# Reading a computed minibinder series against a *Pseudomonas* serine protease

The target is a serine protease from *Pseudomonas*; the sequence shown may be a single domain of it.

Target sequence: MDHSESIISGIVNAVVTALRSTGFFESAENAIVSAPYRKHIIWLKKRSDEASLEVLIKAEITRSVDCNVTTTLPGRLHKESLGYFRLDLPITLSTRKGCPVTHEETVSLVLTDNTFDYSSRQPIVIHAHEHIDISYAIEKKRAAISG

Starting binder, the first parent: GLREILKILKESIEEILKRLSPKYKIVYKLAEKFIKEIMKAKSPEEAMKIIEKYYKKFAKEGMDEVEDDDEAHELLREIMNAMLEAYFELEQ

Nobody has measured these affinities: the structures and the binding outcomes below are all computed.

## 1. p.Glu52Arg, p.Phe88Met and p.Glu89Thr

This variant scores below the parent, so none of its three changes was kept. In the parent, Phe88 on the binder's helix 4 packed against the target's Lys39, Tyr84, Val125 and His127. Met88 lost Val125, although the binder's Leu84 picked it up as the pose shifted. On helix 3, Arg52 still reached target Leu82 and added Ser81, while residue 89 had no steady contact either way. A likely factor is the loss of the aromatic ring at 88, but the three changes were not separated.

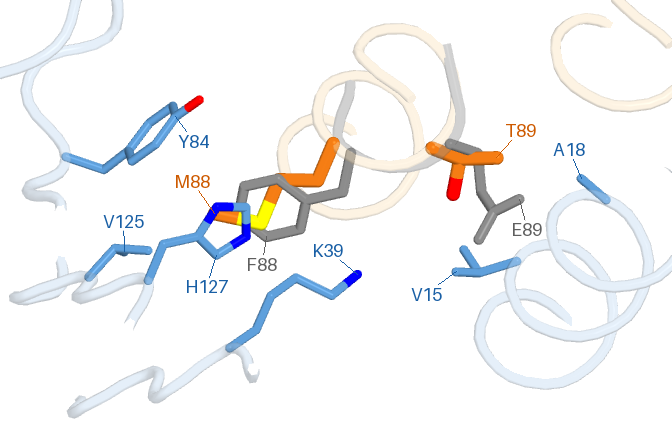
Close-up of p.Phe88Met and p.Glu89Thr, with the old side chains in gray, the new ones in orange and target residues Val15, Ala18, Lys39, Tyr84, Val125 and His127 in blue; the old binder is laid onto the new pose. These views use one predicted model apiece and draw its polar contacts as dashes; the description keeps to bonds found in a majority of the models.

## 2. p.Met80Phe and p.Phe88Asn

The predicted effect was strongly negative, and the parent stayed as it was. Both residues sit on helix 4. Met80 had packed on the target's Trp43 and Gln122, and Phe88 on the same four residues as before. The model gave no reliable placement for the variant, so its new contacts can't be read. One plausible inference is that Asn88, small and polar, could not replace a large aromatic side chain on a partly greasy surface. What Phe80 contributed is unknown.

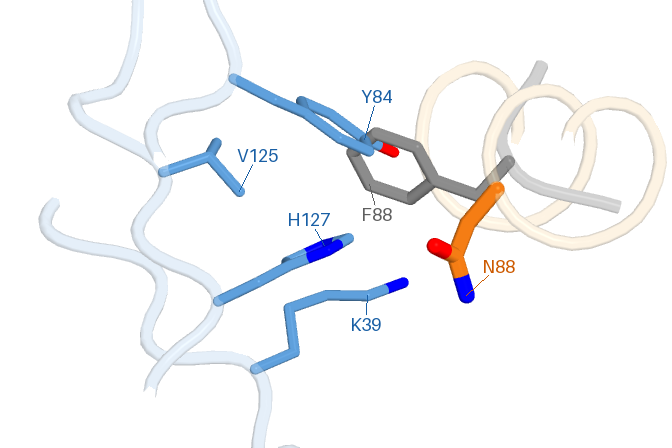
Close-up of p.Phe88Asn with target residues Lys39, Tyr84, Val125 and His127.

## 3. p.Ala59Gly

Tested alone, this change left the predicted score about level with the parent, and it was not carried forward. Ala59, on helix 3, made only marginal contact with target Arg121 and Gln122. Gly59 kept a trace of the Arg121 contact. Elsewhere, the binder's Met80 came away from Gln122 as the pose shifted. The removed methyl group had probably been doing little at the interface, which would fit the flat result.

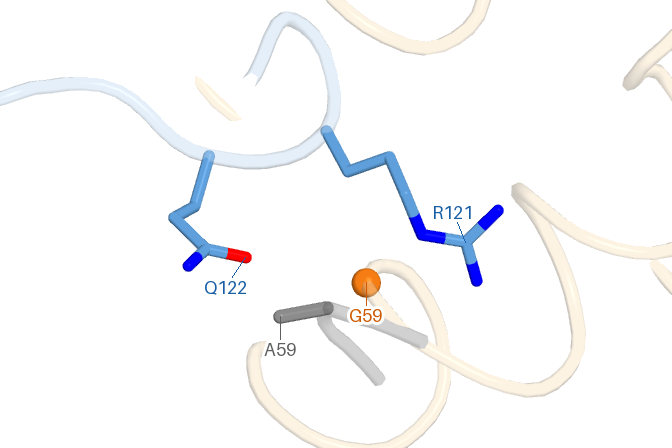
Close-up of p.Ala59Gly with target residues Arg121 and Gln122.

## 4. p.Asp68Ser and p.Asp70Pro

This pair also came out roughly even with the parent, which was retained. Asp68, in the loop before helix 4, had only grazed the target's Lys46, whereas Asp70, at the start of that helix, formed a salt bridge with it. Neither Ser68 nor Pro70 made a steady contact, and the binder's Met63 also lost its packing on Trp43. Losing a charge pair without a clear penalty suggests that the Lys46 bridge added little to the predicted binding.

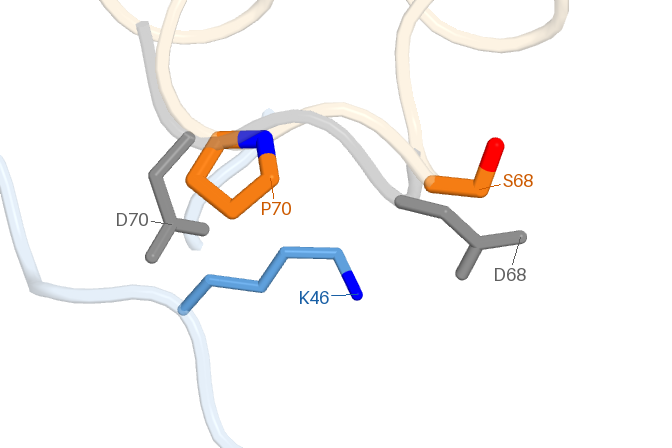
Close-up of p.Asp68Ser and p.Asp70Pro with target residue Lys46.

## 5. p.Asp70Glu, p.Arg77Lys and p.Asn81Lys

Together these helix 4 changes were predicted to impair binding, and the parent was unchanged. Asp70 had bridged to the target's Lys46. Arg77 had packed on Trp43, with its side chain hydrogen-bonded to the backbone of Leu44, and Asn81 had both packed on and hydrogen-bonded to Trp43. No trustworthy pose came back, so the fate of these contacts is unknown. Lysine at 81 put a long, charged chain where a compact, neutral one had been, which may have hurt, but blame can't be divided among the three.

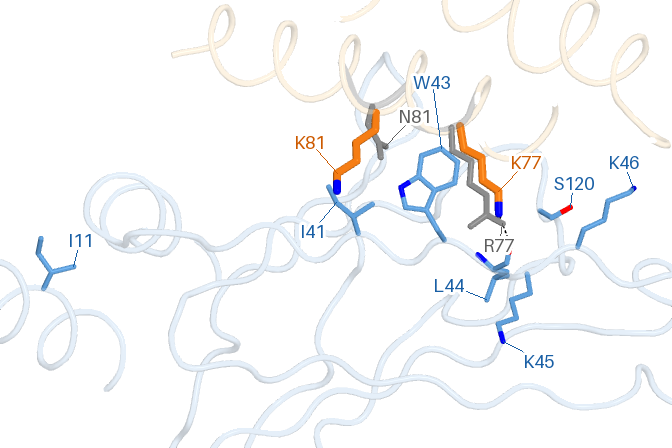
Close-up of p.Arg77Lys and p.Asn81Lys with target residues Ile11, Ile41, Trp43, Leu44, Lys45, Lys46 and Ser120.

## 6. p.Val66Glu, p.Asn81Tyr and p.Glu89Val

The variant scores far below the parent, and all three changes were dropped. Val66, near the end of helix 3, had brushed the target's Lys46; Asn81 had its hydrogen bond and packing at Trp43; Glu89 had no steady partner. Again the model did not settle on a dependable pose. Tyrosine is much bulkier than asparagine, so crowding at 81 is a reasonable suspicion, though not an isolated one.

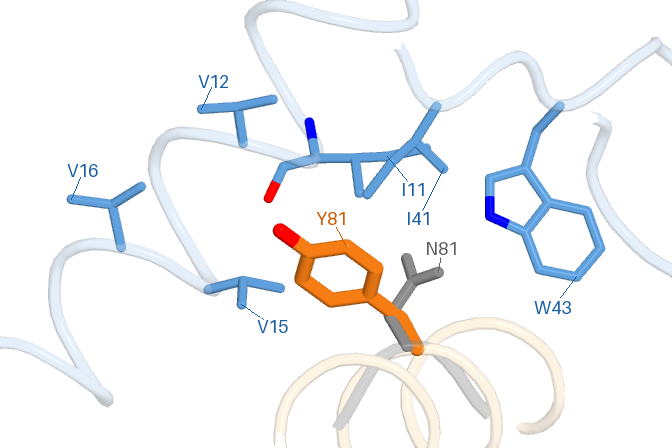
Close-up of p.Asn81Tyr, laid onto the earlier design's pose, with target residues Ile11, Val12, Val15, Val16, Ile41 and Trp43.

## 7. p.Arg77Gln

On its own, this change was predicted to improve binding, and it became part of the new parent. Gln77 kept the packing on the target's Trp43 and the side-chain hydrogen bond to the backbone of Leu44, and added another to the backbone of Ser120. The binder's His73 gained packing on Lys46 and a hydrogen bond to Ser120, while Met63 left Trp43 and Met80 left Gln122. Glutamine is neutral yet can still hydrogen-bond, which probably suits a spot near the target's Lys45 and Lys46 better than a positive charge does.

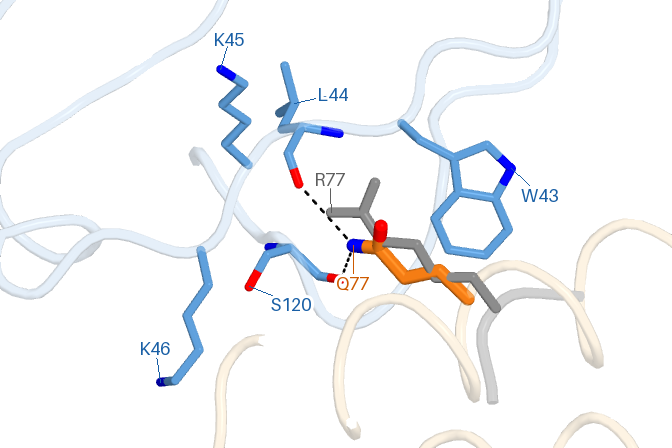
Close-up of p.Arg77Gln with target residues Trp43, Leu44, Lys45, Lys46 and Ser120.

## 8. p.Ala59Gly, p.Asp64Gln and p.His73Arg

Measured against the Gln77 parent, the predicted effect was negative, and nothing was carried over. Gly59 lost the backbone hydrogen bond that Ala59 had made to the target's Arg121. Gln64 gave up Asp64's salt bridge with the same arginine, though the binder's Glu67 formed one instead. Arg73 held on to Lys46 and Ser120, but Gln77 lost both of its hydrogen bonds. Swapping a negative side chain for a neutral one opposite Arg121 is a likely cost, among others.

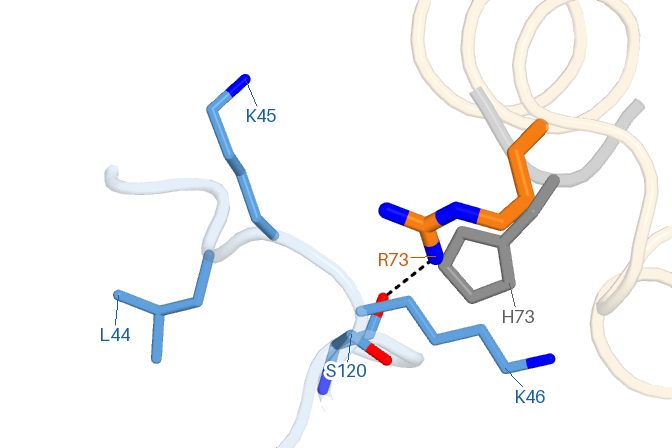
Close-up of p.His73Arg with target residues Leu44, Lys45, Lys46 and Ser120.

## 9. p.Ala59Ile, p.Glu85Asn and p.Glu91Met

This trio scores above the parent, and all three changes entered the new one. Ile59 kept the backbone hydrogen bond to the target's Arg121 and added packing on Gln122. On helix 4, Asn85 packed on Lys39, which Glu85 had hardly touched, and Met91 packed on Tyr84 in place of Glu91's hydrogen bond. Added nonpolar surface at 59 and 91 may have helped, but the individual shares are unknown.

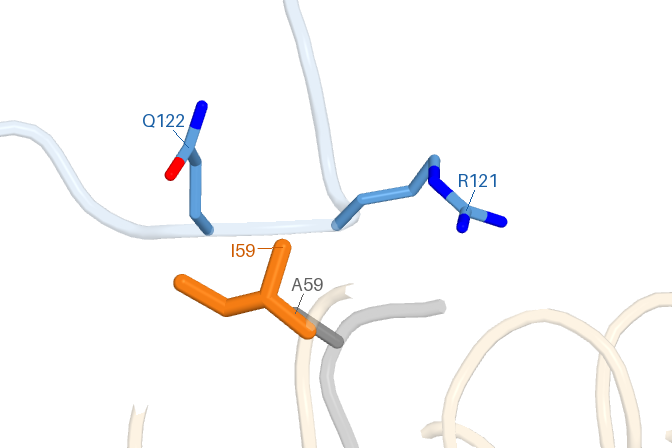
Close-up of p.Ala59Ile with target residues Arg121 and Gln122.

## 10. p.Lys56Glu and p.Met63Arg

The pair fell far below the parent in the predictions and was discarded. Lys56, on helix 3, had only skimmed the target's Ser81, and Glu56 made no steady contact. Arg63 still packed on Arg121, as Met63 had, but this set two positive charges side by side, a probable source of repulsion. The backbone hydrogen bond from Ile59 to Arg121 disappeared too.

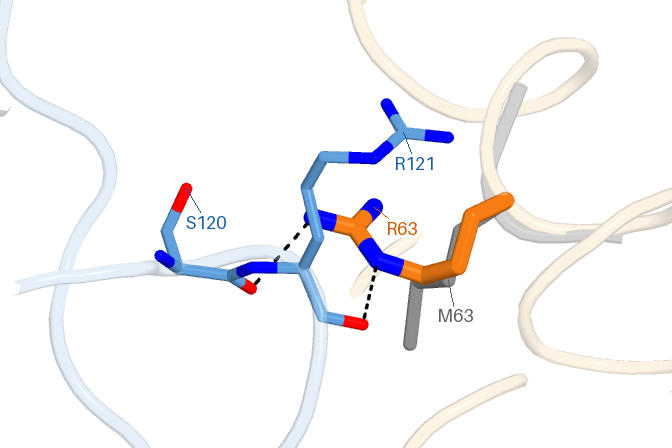
Close-up of p.Met63Arg with target residues Ser120 and Arg121, the old binder laid onto the new pose.

## 11. p.Asn81Gln

A single change, and one predicted to impair binding severely; Asn81 stayed in the parent. Gln81 preserved the hydrogen bond to the target's Trp43 but swapped packing on that residue for packing on Ile41. Further away, Glu52 left Ser81, Asp70 lost its bridge to Lys46, and Asn85 came off Lys39. The two side chains share the same chemistry and differ in length, so the extra length is the likeliest culprit.

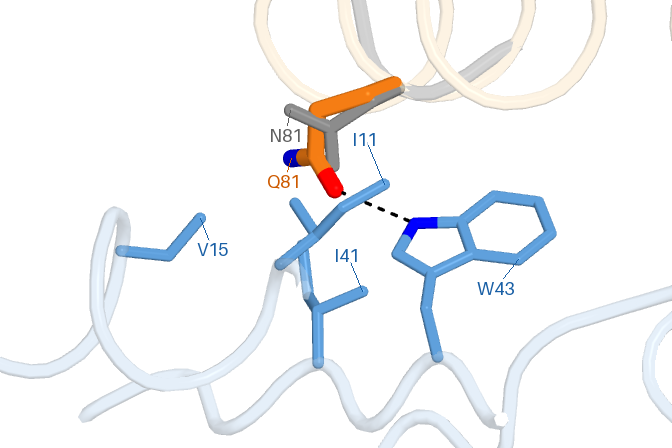
Close-up of p.Asn81Gln with target residues Ile11, Ile41, Trp43 and Val15, the old binder laid onto the new pose.

## 12. p.Ile59Leu and p.Tyr87Met

The predicted effect was heavily negative, leaving the parent intact. Leu59 reproduced Ile59's listed contacts with the target's Arg121 and Gln122. Met87, however, lost Tyr87's packing on Leu82, and the binder's Glu52 and Tyr55 let go of Leu82 as well when the pose shifted. Losing the aromatic ring at 87 may explain part of this, but the pair was never split.

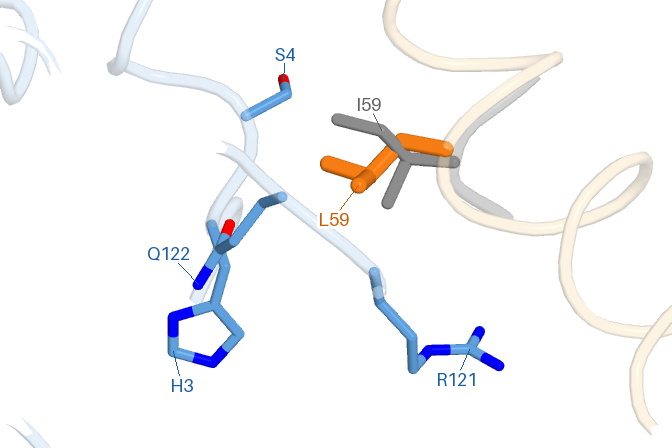
Close-up of p.Ile59Leu with target residues His3, Ser4, Arg121 and Gln122, the old binder laid onto the new pose.

## 13. p.Asp68Lys and p.Asn81Thr

Here the variant scores above the parent, and both changes were adopted. Thr81 kept the hydrogen bond to the target's Trp43 without the packing, and Lys68 merely grazed Lys46. The binder's Met63 regained Trp43 and Leu84 gained Val125, while His73 left Lys46 and Gln77 lost its bond to Ser120. Threonine is compact and polar, like asparagine, which may be why it was tolerated. The contacts don't show which change brought the gain.

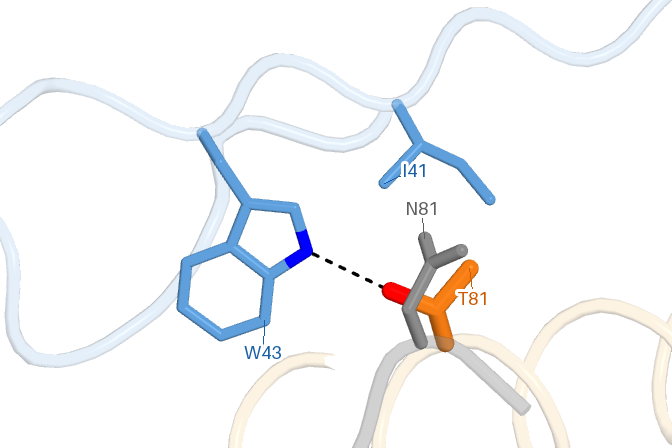
Close-up of p.Asn81Thr with target residues Ile41 and Trp43.

## 14. p.Glu52Pro and p.Phe88Glu

Much poorer binding was predicted for this pair, and the parent held. Pro52 kept the target's Leu82 but lost Ser81. Glu88 gained a salt bridge with Lys39 and still packed on Lys39 and His127, yet it gave up Tyr84 and Val125. The new charge pair evidently did not make up for the variant's losses, one of which was probably the nonpolar contact of the ring.

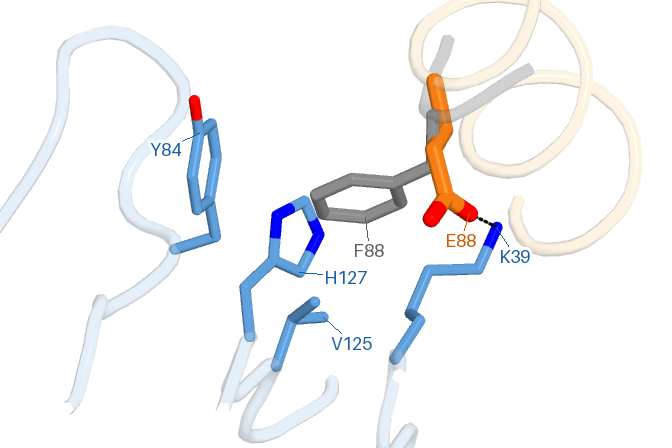
Close-up of p.Phe88Glu with target residues Lys39, Tyr84, Val125 and His127.

## 15. p.Met63Tyr

This lone change scores far below the parent, so Met63 remained. Tyr63 still packed on the target's Arg121 but lost Trp43, and Ile59's backbone hydrogen bond to Arg121 went as well. Glu67 gained a salt bridge with Arg121, without rescuing the score. Tyrosine's rigid bulk may fit less well than flexible methionine; the lost Trp43 contact can't be the whole story, since earlier parents had lacked it too.

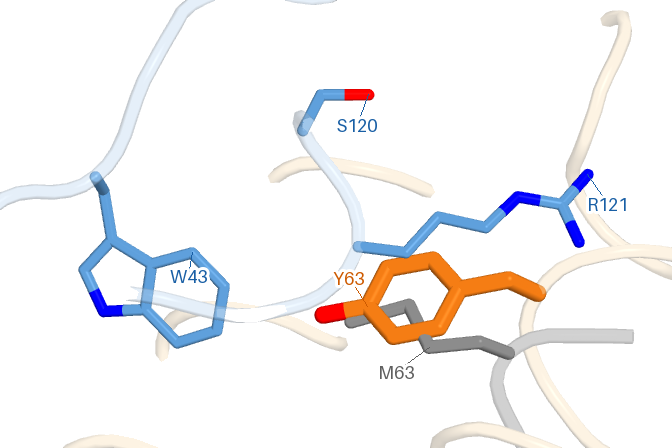
Close-up of p.Met63Tyr with target residues Trp43, Ser120 and Arg121.

## 16. p.Lys68Leu and p.Phe88Met

The predicted effect was again strongly negative, and neither change was retained. Leu68 grazed the target's Lys46 much as Lys68 had. Met88 kept Lys39 and Val125 but lost Tyr84 and His127, and the binder's Asn85 came away from Lys39. Methionine is nonpolar but has no ring, which may be what this site misses, with the caveat that residue 68 changed too.

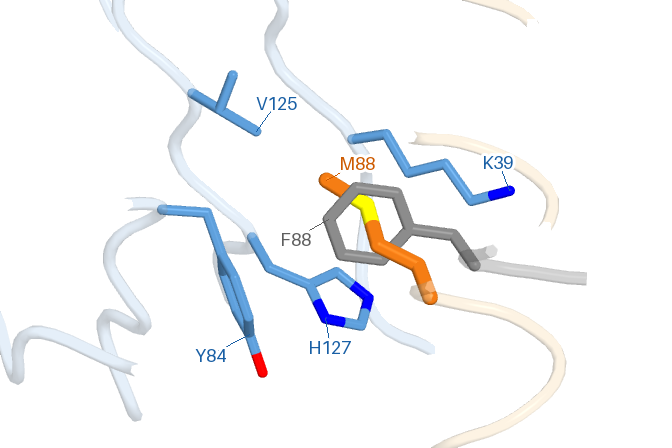
Close-up of p.Phe88Met with target residues Lys39, Tyr84, Val125 and His127.

## 17. p.His73Lys and p.Asn85Tyr

This pair was predicted to impair binding badly, and the parent was left standing. Lys73 still packed on and hydrogen-bonded to the target's Ser120. Tyr85 exchanged Lys39 for Val16 and Ile41, and the pose shifted: the binder's Ile5 and Ile8 gained contacts with Phe24, Ala18 and Leu19, while Asp70 lost Lys46 and Leu84 lost Val125. The bulk of Tyr85 may have driven the shift, though the pairing leaves that open.

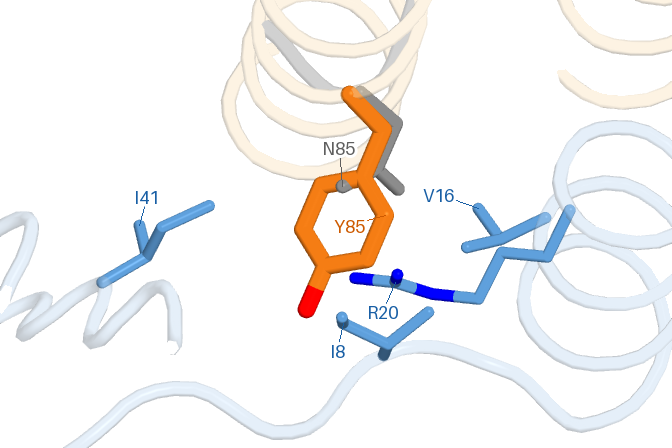
Close-up of p.Asn85Tyr with target residues Ile8, Val16, Arg20 and Ile41, the old binder laid onto the new pose.

## The best design and what this target wants

The overall best is the variant from section 13, carrying p.Ala59Ile, p.Asp68Lys, p.Arg77Gln, p.Asn81Thr, p.Glu85Asn and p.Glu91Met. It is predicted to bind far better than the starting design.

Final binder sequence: GLREILKILKESIEEILKRLSPKYKIVYKLAEKFIKEIMKAKSPEEAMKIIEKYYKKFIKEGMDEVEKDDEAHELLQEIMTAMLNAYFELMQ

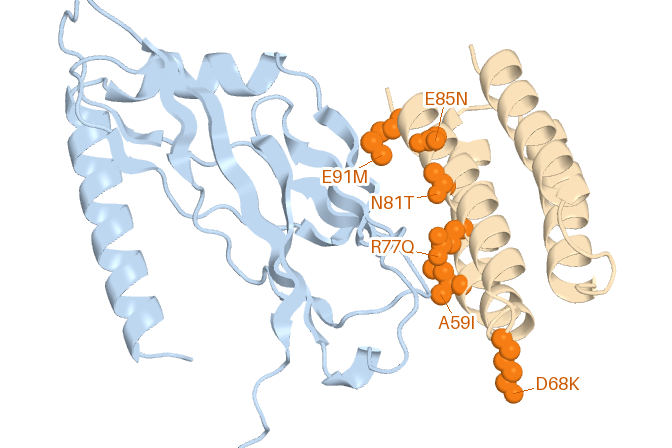
The whole final complex, with the target in pale blue, the binder in pale orange and the side chains that differ from the start as orange spheres.

The predictions favor a nonpolar, partly aromatic face on helix 4. Keep Phe88 against the target's Lys39, Tyr84, Val125 and His127: Met, Asn and Glu all lost there, though always alongside other changes. Tyr87 and Met91 extend this face towards Leu82 and Tyr84, on thinner evidence.

Around Trp43, side-chain size seems to matter. Position 81 favors compact, polar Asn or Thr; Gln failed alone, and Lys and Tyr failed in combinations. Position 77 favors neutral Gln over Arg, the clearest single gain. Met63 should stay, since Tyr failed alone and Arg failed in a pair.

Near Arg121, a negative Asp64 looks sensible, and Ile59 came in with a winning group, while Gly59 alone was neutral. The Asp70 bridge to Lys46 appears dispensable. Above all, avoid trading the ring at 88 for a charge, adding length or bulk at 81, or placing a positive side chain at 63 beside Arg121.